This talk follows a small three-helix binder of 82 residues, modelled against a GIY-YIG nuclease family protein from Desulfatitalea. GIY-YIG domains are best known for cutting DNA. Structures and outcomes alike were computed, and nobody has yet checked any of these effects at the bench.

Target sequence: MSKLHDSLPDAKGSYLLILFLPGSRTIQVGRLGPMVFDRGWYVYAGSAFGPGGLAARLGRHLQPLVKAHWHIDHLRTAAKVVAAWMAIGPPVREHDWAAALTEGPEAGTAVRGFGCSDCRCLSHLIHFTRRPGRILLRAKLGFDVVAAPLKEIVKQRPKTPHRAGSSTNV

Starting design: MPILDKEDFIELRRLFRKYAARLRASPAGDTPKGQRILRQMERILAIDPEDFDRKSAEVNRLYRRFIADNEGDLRAFLALAG

Predicted structure:
């Protein structure tokens, strides 16, 4: 009954990863080459519309790195994911989110070209010198985002929702 | 909407102090809508962060009301007040 933390979302939607880089680093970011990252807070905007939705995609980002697949995997060699925020909804939102975070008051600074292989955005990774919180994110995005349960996502065992009707009797 | 914790409230106060000051200094602050926004921000700003544990329900109620009244205008308001 209180299946601990079965509340992990498997819905589809968009997410923000908040990462902290404790000191300035030069990091090889795949085909983008060496890039300089200043100390501070980084917000990565992404979407999760594949199988398993938000839970699977966020779980992928939090797993130990074996082989870098995304630009963000390279940054994760030096920066730690400290929070994630989610919203259920259409995929167009991640483009809107990246733009909103770099425009207007309290704007962050875009890491040019990062994460933009599928779109014409300036960047999907935004640097802040102060950690952005939920109040700023709501103000920038125009709607509420909810915290992703990172501890539960890290503890997540392989889920089998396509076999969910199975008689595993737990 | 998530329930605000103390760190959220500290962030809210910082942003509201900045934007209330900007809104008061702009022509938008003299409109009936601007005045309503300022009053709502000022009610939240009047709560001391050291009182958050005692007043968290009031803070959350005031914040939810602020969002409900102003969500459609919030991004435009931020641009105007800046």
């Amino acid at each position: 009954m209180s299946k601990l933390h079965d509340s992990l979302p498997d819905a589809k939607g968009s997410y923000l990863l908040i990462l902290f880089l404790p000191g300035s680093r030069t990091i090889q970011v795949g085909r983008l080459g060496p890039m300089v990252f200043d100390r501070g807070w980084y917000v990565y905007a992404g979407s999760a519309f594949g199988p398993g939705g938000l839970a699977a995609r966020l779980g992928r980002h939090l797993q130990p790195l074996v082989k870098a697949h995304w630009h963000i995997d390279h940054l994760r060699t030096a920066a730690k994911v400290v929070a994630a925020w989610m919203a259920i909804g259409p995929p167009v939102r991640e483009h809107d989110w990246a733009a909103a975070l770099t425009e207007g008051p309290e704007a962050g600074t875009a890491v040019r070209g990062f994460g933009c292989s599928d779109c014409r955005c300036l960047s999907h990774l935004i640097h802040f010198t102060r950690r952005p919180g939920r109040i700023l994110l709501r103000a920038k995005l125009g709607f509420d985002v909810v915290a992703a349960p990172l501890k539960e996502i890290v503890k997540q065992r392989p889920k089998t929702p396509h076999r969910a009707g199975s008689s595993t009797n737990v | 909407m998530p329930i605000l914790d103390k760190e959220d409230f500290i962030e809210l106060r910082r942003l509201f102090r900045k934007y209330a000051a900007r809104l008061r200094a702009s022509p938008a602050g003299d409109t009936p809508k601007g005045q309503r926004i300022l009053r709502q921000m000022e009610r939240i700003l009047a709560i001391d962060p050291e009182d958050f544990d005692r007043k968290s329900a009031e803070v959350n109620r005031l914040y939810r009301r602020f969002i409900a009244d102003n969500e459609g205008d919030l991004r435009a308001f931020l641009a105007l007040a800046g």

In the starting model, the binder's N-terminal loop and helices 1 and 3 sat against a target helix carrying R134, I135, L136, R138, A139 and K140, and against nearby loops containing P105, E106 and G133. Binder E11, on helix 1, hydrogen-bonded through its side chain to the target backbone from G133 to L136. Around it, binder L4, L12, L15 and Y63 touched target I135. Binder D8 paired with target R134, E71 with R138, and both R14 and K18 with E106. This was the first parent sequence.

Trial 1 made the substitutions M1Q/E11Q/R75Q. Together they were predicted to be strongly harmful, so the parent sequence stayed. M1 had made only slight contact with target R138 and D144, while R75, on helix 3, had hydrogen-bonded to the backbone of K140. E11 had the most to lose: glutamine is similar in size but has no negative charge, which may matter beside target R134. The variant's placement was too uncertain to read new contacts.

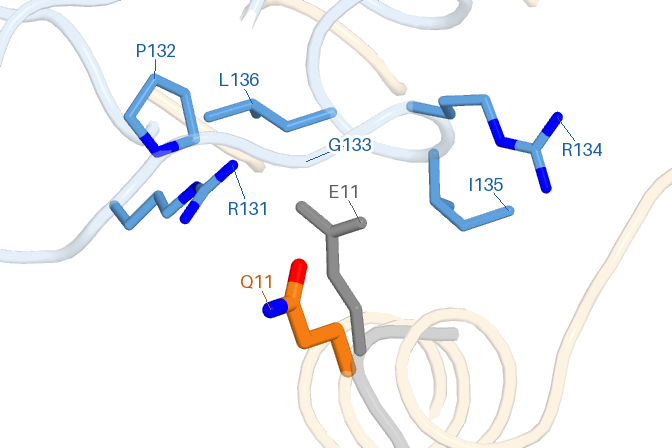
E11Q, old side chain in gray and new in orange, laid onto the earlier pose near target G133, R134, I135 and L136 in blue. Only one of the repeated predictions is pictured each time, with dashes for its possible hydrogen bonds; the text follows the consensus of the predictions, so the two can differ.

Trial 2 made Y19F/R36A/L78V. The set was predicted to be harmless, ranking about level with the parent sequence, which was kept. F19 still rested on target P105, as Y19 had, so the lost hydroxyl was probably not essential. R36 had no steady target contact before or after its change. On helix 3, V78 moved from target A139 to P105, and L4 lost its contact with I135.

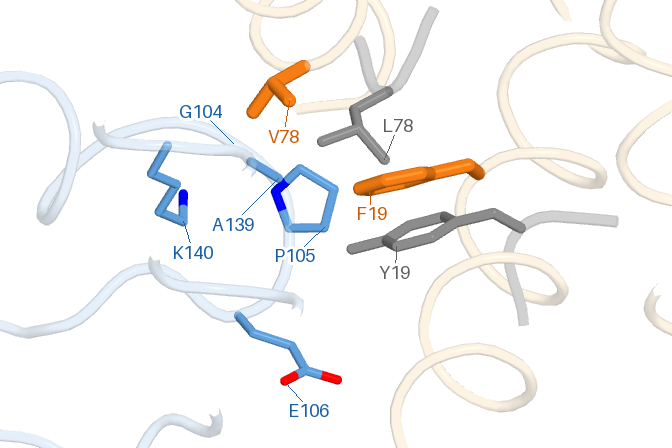
Y19F and L78V beside target P105, A139 and K140.

Trial 3 made E11Y/L12D/L15F, all on helix 1. The prediction was strongly harmful, and the parent sequence stayed. E11 had supplied the backbone hydrogen bonds, L12 had touched target I135, and L15 had covered E106, I135 and L136. Placing a charged aspartate where L12 met a greasy isoleucine probably cost something, but no reliable pose emerged and the three effects can't be separated.

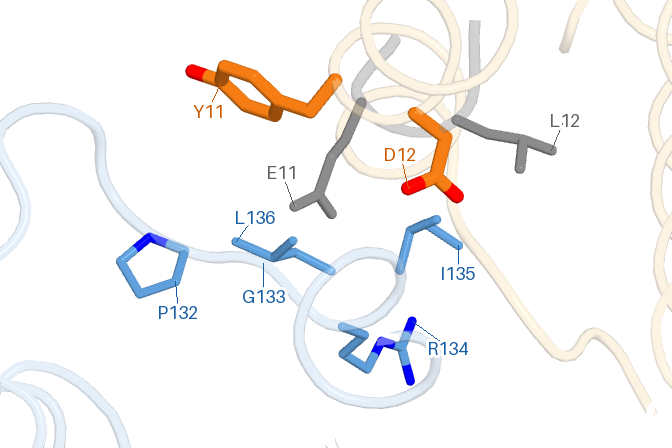
E11Y and L12D laid onto the earlier pose, near target G133, R134, I135 and L136.

Trial 4 made K6R/K18A/L74F. This too was predicted to be harmless, with no real change in rank, and it was not carried forward. A18 gave up the salt bridge to target E106, and F74 left A139 for I135 and F143. The whole pose shifted: D5 now paired with target R134 and D8 with R138, while L4 lost I135 and E11 lost its bond to G133. Gains and losses may have balanced. Residue 6 had no steady contact either way.

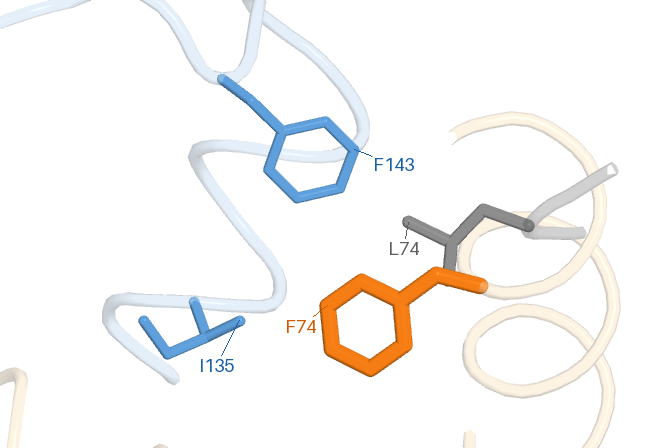
L74F beside target I135 and F143, with the old binder laid onto the new pose.

Trial 5 made M1L/D8E/E11D. It was predicted to be strongly harmful, leaving the parent sequence in place. D8 had formed a salt bridge with target R134, and E11 had held the nearby backbone. Both changes kept the negative charge but altered side-chain length, so reach may matter here. That is only an inference, since the new pose was not dependable.

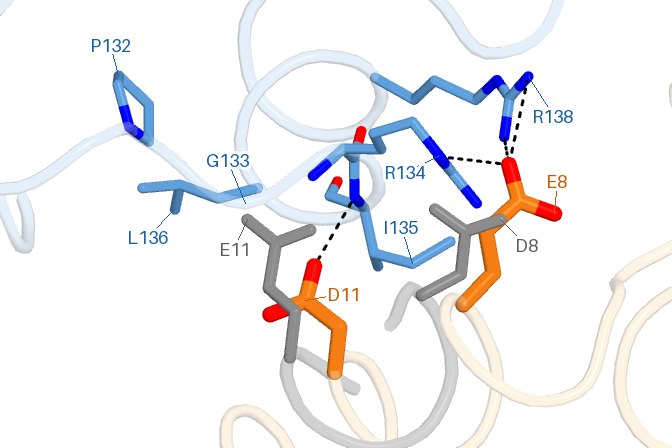
D8E and E11D near target R134, I135, L136 and R138.

Trial 6 made P2F/K18L/E71A. It was predicted to be helpful, by a plain margin, and became the new parent sequence. P2 had touched target D144; F2 instead covered R134, I135 and R138, and its larger nonpolar surface is a likely contributor. L18 gave up the salt bridge to E106 without a steady replacement, and A71 exchanged its pairing with R138 for contact with F143. D5 gained a salt bridge to R134, though E11, R14 and L15 each lost a contact. No single substitution can claim the credit.

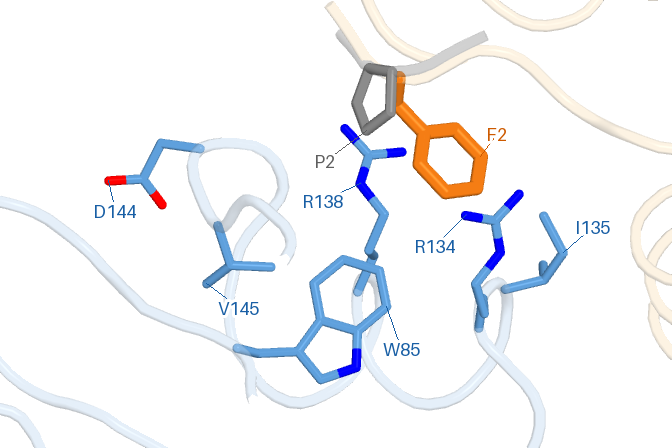
P2F near target R134, I135, R138 and D144.

Trial 7, now starting from F2, L18 and A71, made F2Y/E11R/A81L. The prediction was strongly harmful, and the parent sequence held. F2 had covered target R134, I135 and R138, and A81 had touched P105. R11 replaced a negative charge with a positive one next to target R134, so repulsion is a reasonable suspicion. The model gave no trustworthy placement to test it.

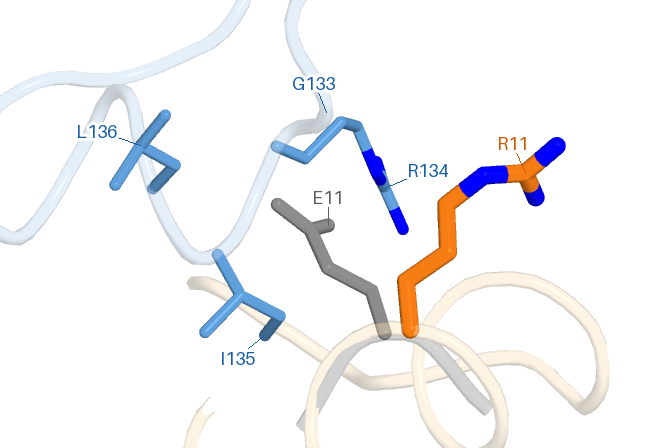
E11R laid onto the earlier pose, near target G133, R134, I135 and L136.

Trial 8 made F2L/L15N/Y19F. Again the set was predicted to be strongly harmful and was set aside. L2 was smaller than the phenylalanine it replaced and had no aromatic ring, and N15 put a polar group where leucine had met target I135 and L136. Y19 had made only light contact with P105. Which change did the damage is unknown, as the pose could not be relied on.

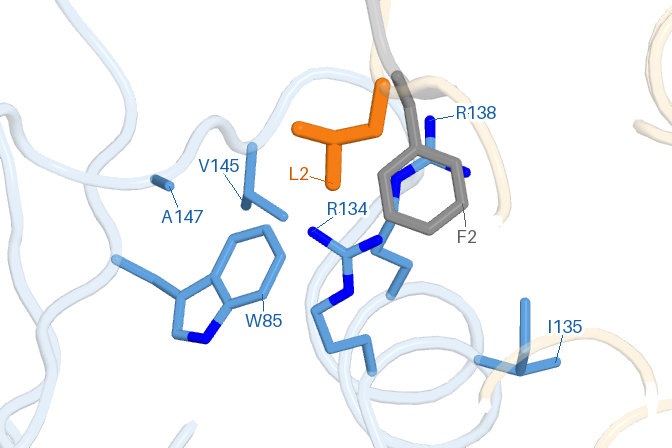
F2L laid onto the earlier pose, near target R134, I135 and R138.

Trial 9 made F2Q/D5E/R14H. It was predicted to be strongly harmful, and the parent sequence stayed, but this time the contacts could be read. Q2 kept only target R138, adding a hydrogen bond there while losing R134 and I135. E5 and H14 reduced the salt bridges to R134 and E106 to faint contact, and L4 came away from I135. The lost charge pairs probably contributed.

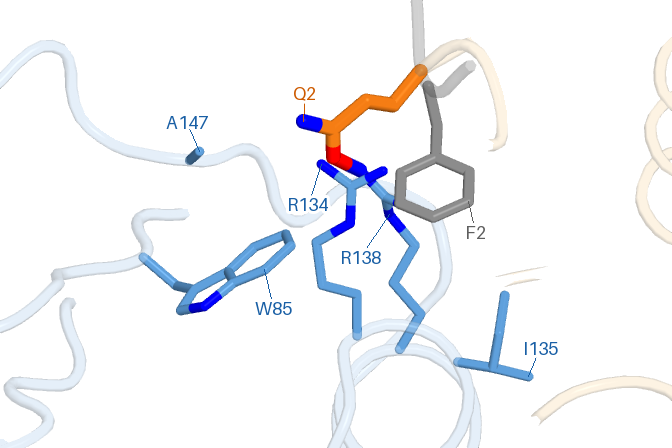
F2Q near target R134, I135 and R138.

Trial 10 made F2Y/L4D/E11L. Strongly harmful was the prediction, with the parent sequence unchanged. L4 had touched target I135, a poor partner for a charged aspartate. L11 could not replace the side-chain hydrogen bonds of E11, and Y2 added a hydroxyl to the ring. With the pose unresolved, their shares can't be divided.

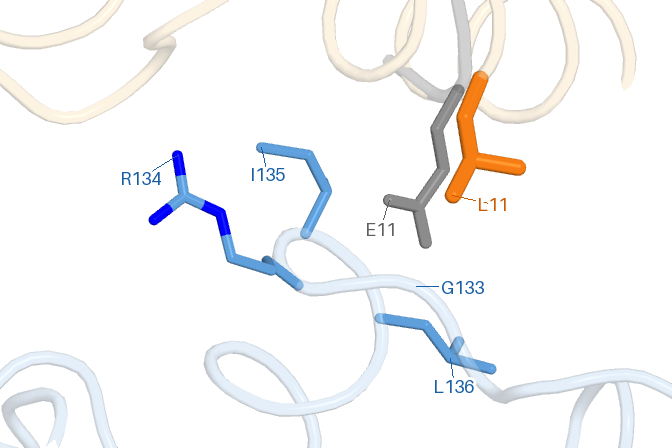
E11L laid onto the earlier pose, near target G133, R134, I135 and L136.

Trial 11 made L4R/L74M/G82D. The combination was predicted to be strongly harmful, and it was dropped. R4 left target I135 and sat against R134, where two positive charges probably repel. F2 also lost its side-chain contacts with R134 and I135. M74 kept both A139 and F143, and D82 still touched G104 lightly. R75 gained a salt bridge to E103, evidently not enough to compensate.

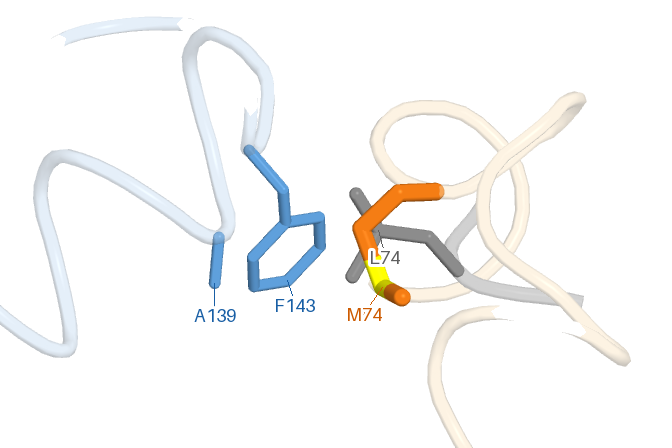
L74M beside target A139 and F143.

Trial 12 made D5A/E11D/Y63T. It was predicted to be harmful, though less severely than the trial before, and the parent sequence remained. A5 could no longer pair with target R134. The shorter D11 only grazed the backbone stretch that E11 had held, and T63 lost both I135 and a hydrogen bond to R138. The pose shifted as well, so blame can't be assigned to one position.

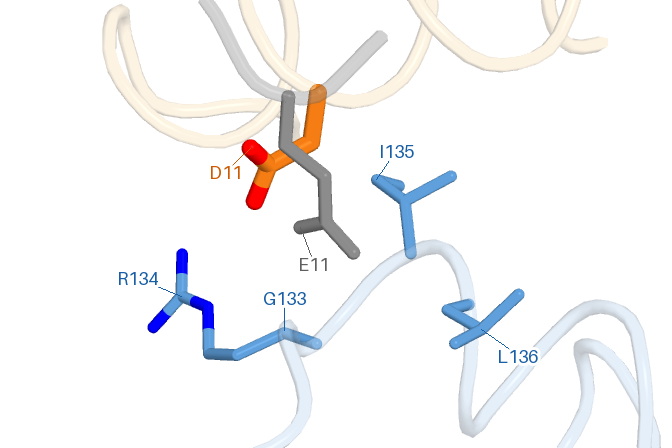
E11D near target G133, R134, I135 and L136.

Trial 13 made A21R/D73E/L80S. This set was predicted to be helpful, again by a plain margin, and was carried forward as the parent sequence. The contacts explain little: residues 21 and 73 had no steady target contact before or after, and S80 only grazed G104 and P105. Elsewhere, L18 and F77 came to rest on P105 and L78 on L136, while L74 lost F143.

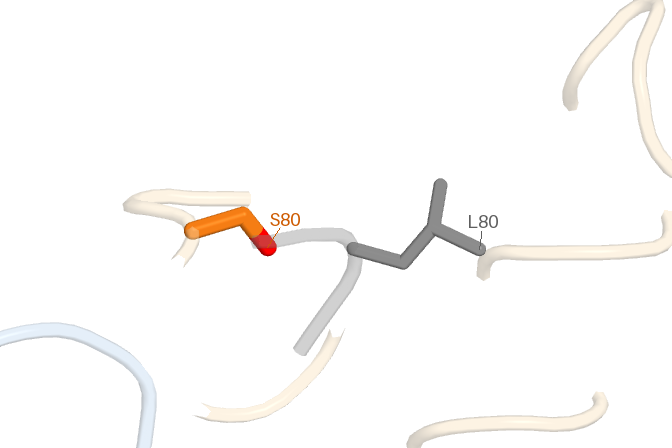
L80S, with the old binder laid onto the new pose and no target residue close enough to be drawn.

Trial 14 made I3K/L4F/A81P. The prediction was harmful, and the parent sequence stayed. K3 kept its backbone hydrogen bond to target R134, and F4 still covered I135. However, D8 lost its packing against R134, and Y63 came off I135. The larger ring at position 4 may have disturbed its neighbours, but the contacts don't settle it.

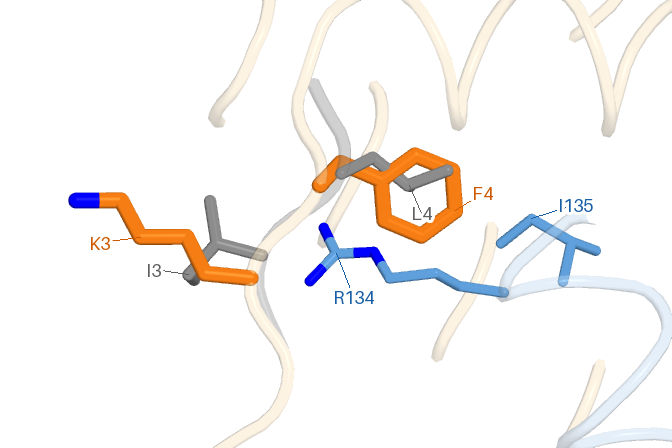
I3K and L4F near target R134 and I135.

Trial 15 made L74F/L78V/G82N. It was predicted to be harmless, neither better nor worse to any real degree, and was not adopted. F74 touched I135 as well as A139, and V78 kept L136 and its backbone hydrogen bond to K140. All these side chains are nonpolar, which may be what matters most there. Residue 82 had no steady contact in either version.

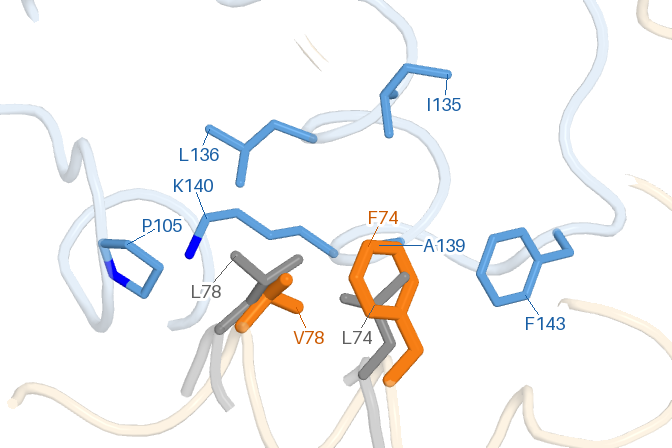
L74F and L78V near target I135, L136, A139, K140 and F143.

Trial 16 made I3V/E11Y/R22E. It was predicted to be strongly harmful, and the parent sequence held. I3 had bonded through its backbone to target R134, and R22 had touched P105 lightly. Y11 lacked the negative charge of E11, a plausible weakness beside R134, but the modelled placement was too unsure to show more.

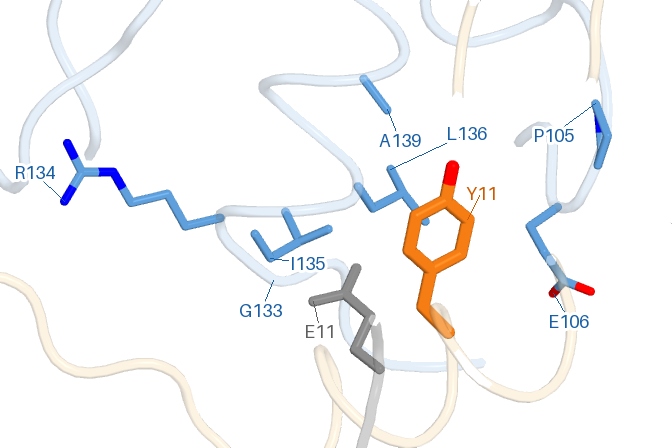
E11Y near target G133, R134, I135 and L136.

Trial 17 made I3M/E11A/A79I. Harmful was the prediction, and the parent sequence stayed. M3 kept the backbone hydrogen bond to target R134, and I79 found A100. A11, too small and nonpolar to replace glutamate's hydrogen bonds, had no steady contact left. L15 lost I135 and L18 lost P105, despite new contacts from R75 to K140.

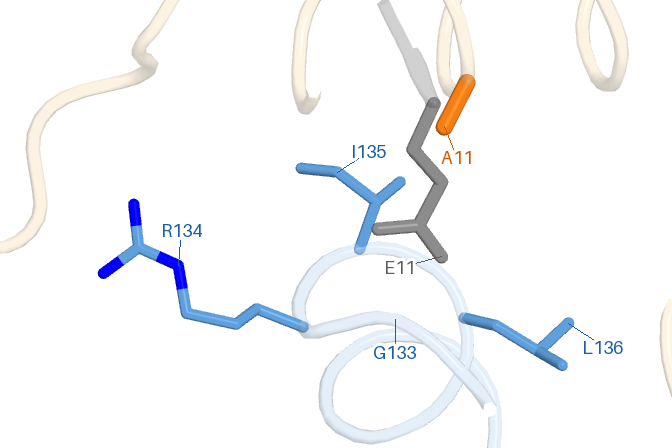
E11A near target G133, R134, I135 and L136.

Trial 18 made F2W/L78Q/S80M. The set was predicted to be strongly harmful, so the parent sequence was kept. W2 reached target W85 but gave up I135, perhaps because of its greater bulk. Q78 lost L136 and the backbone hydrogen bond to K140, M80 had no steady contact, and L4, D8 and F77 each lost packing.

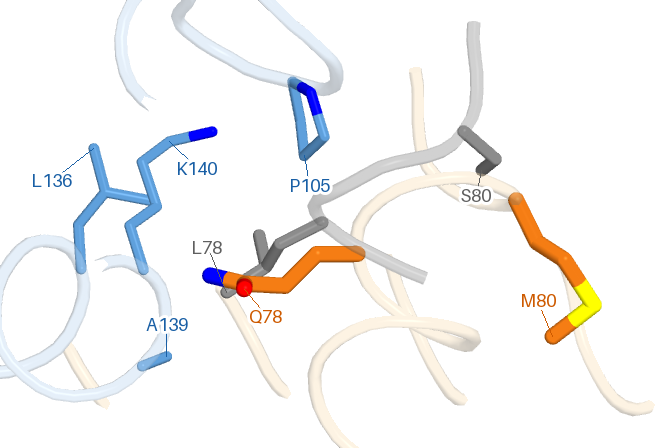
L78Q and S80M near target P105, L136, A139 and K140.

The overall best was therefore the parent sequence set in trial 13, carrying P2F/K18L/E71A and A21R/D73E/L80S. It was predicted to be far better than the starting design, with a confident modelled interface.

Final design: MFILDKEDFIELRRLFRLYARRLRASPAGDTPKGQRILRQMERILAIDPEDFDRKSAEVNRLYRRFIADNAGELRAFLASAG

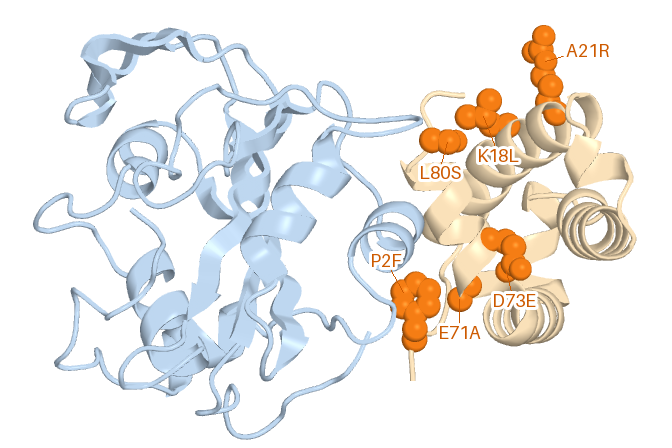
The whole final complex, target in pale blue and binder in pale orange, with side chains that differ from the start as orange spheres.

What does this target want from a binder? The predictions favor glutamate at position 11, hydrogen-bonding to the target backbone around R134 to L136. Glutamine, aspartate, tyrosine, arginine, leucine and alanine all appeared only in sets that ranked lower, though never alone. They also favor phenylalanine at position 2, against R134, I135 and R138; tyrosine, leucine, glutamine and tryptophan all came in losing sets.

Target I135 calls for nonpolar neighbours, supplied by L4, L12 and L15 with Y63 alongside; polar or charged replacements there ranked lower, always in company. Acidic D5 and D8 suit target R134, and R14 suits E106. On helix 3, positions 74 and 78 seem more forgiving, since phenylalanine and valine were tolerated, while glutamine at 78 appeared in a losing set. At position 18, losing the salt bridge to E106 was tolerated, and leucine there later met P105.

The main things to avoid are positive charge facing R134, polar groups against I135, and any trade that gives up E11. Because every trial changed three residues at once, these remain leanings of the model, not isolated effects.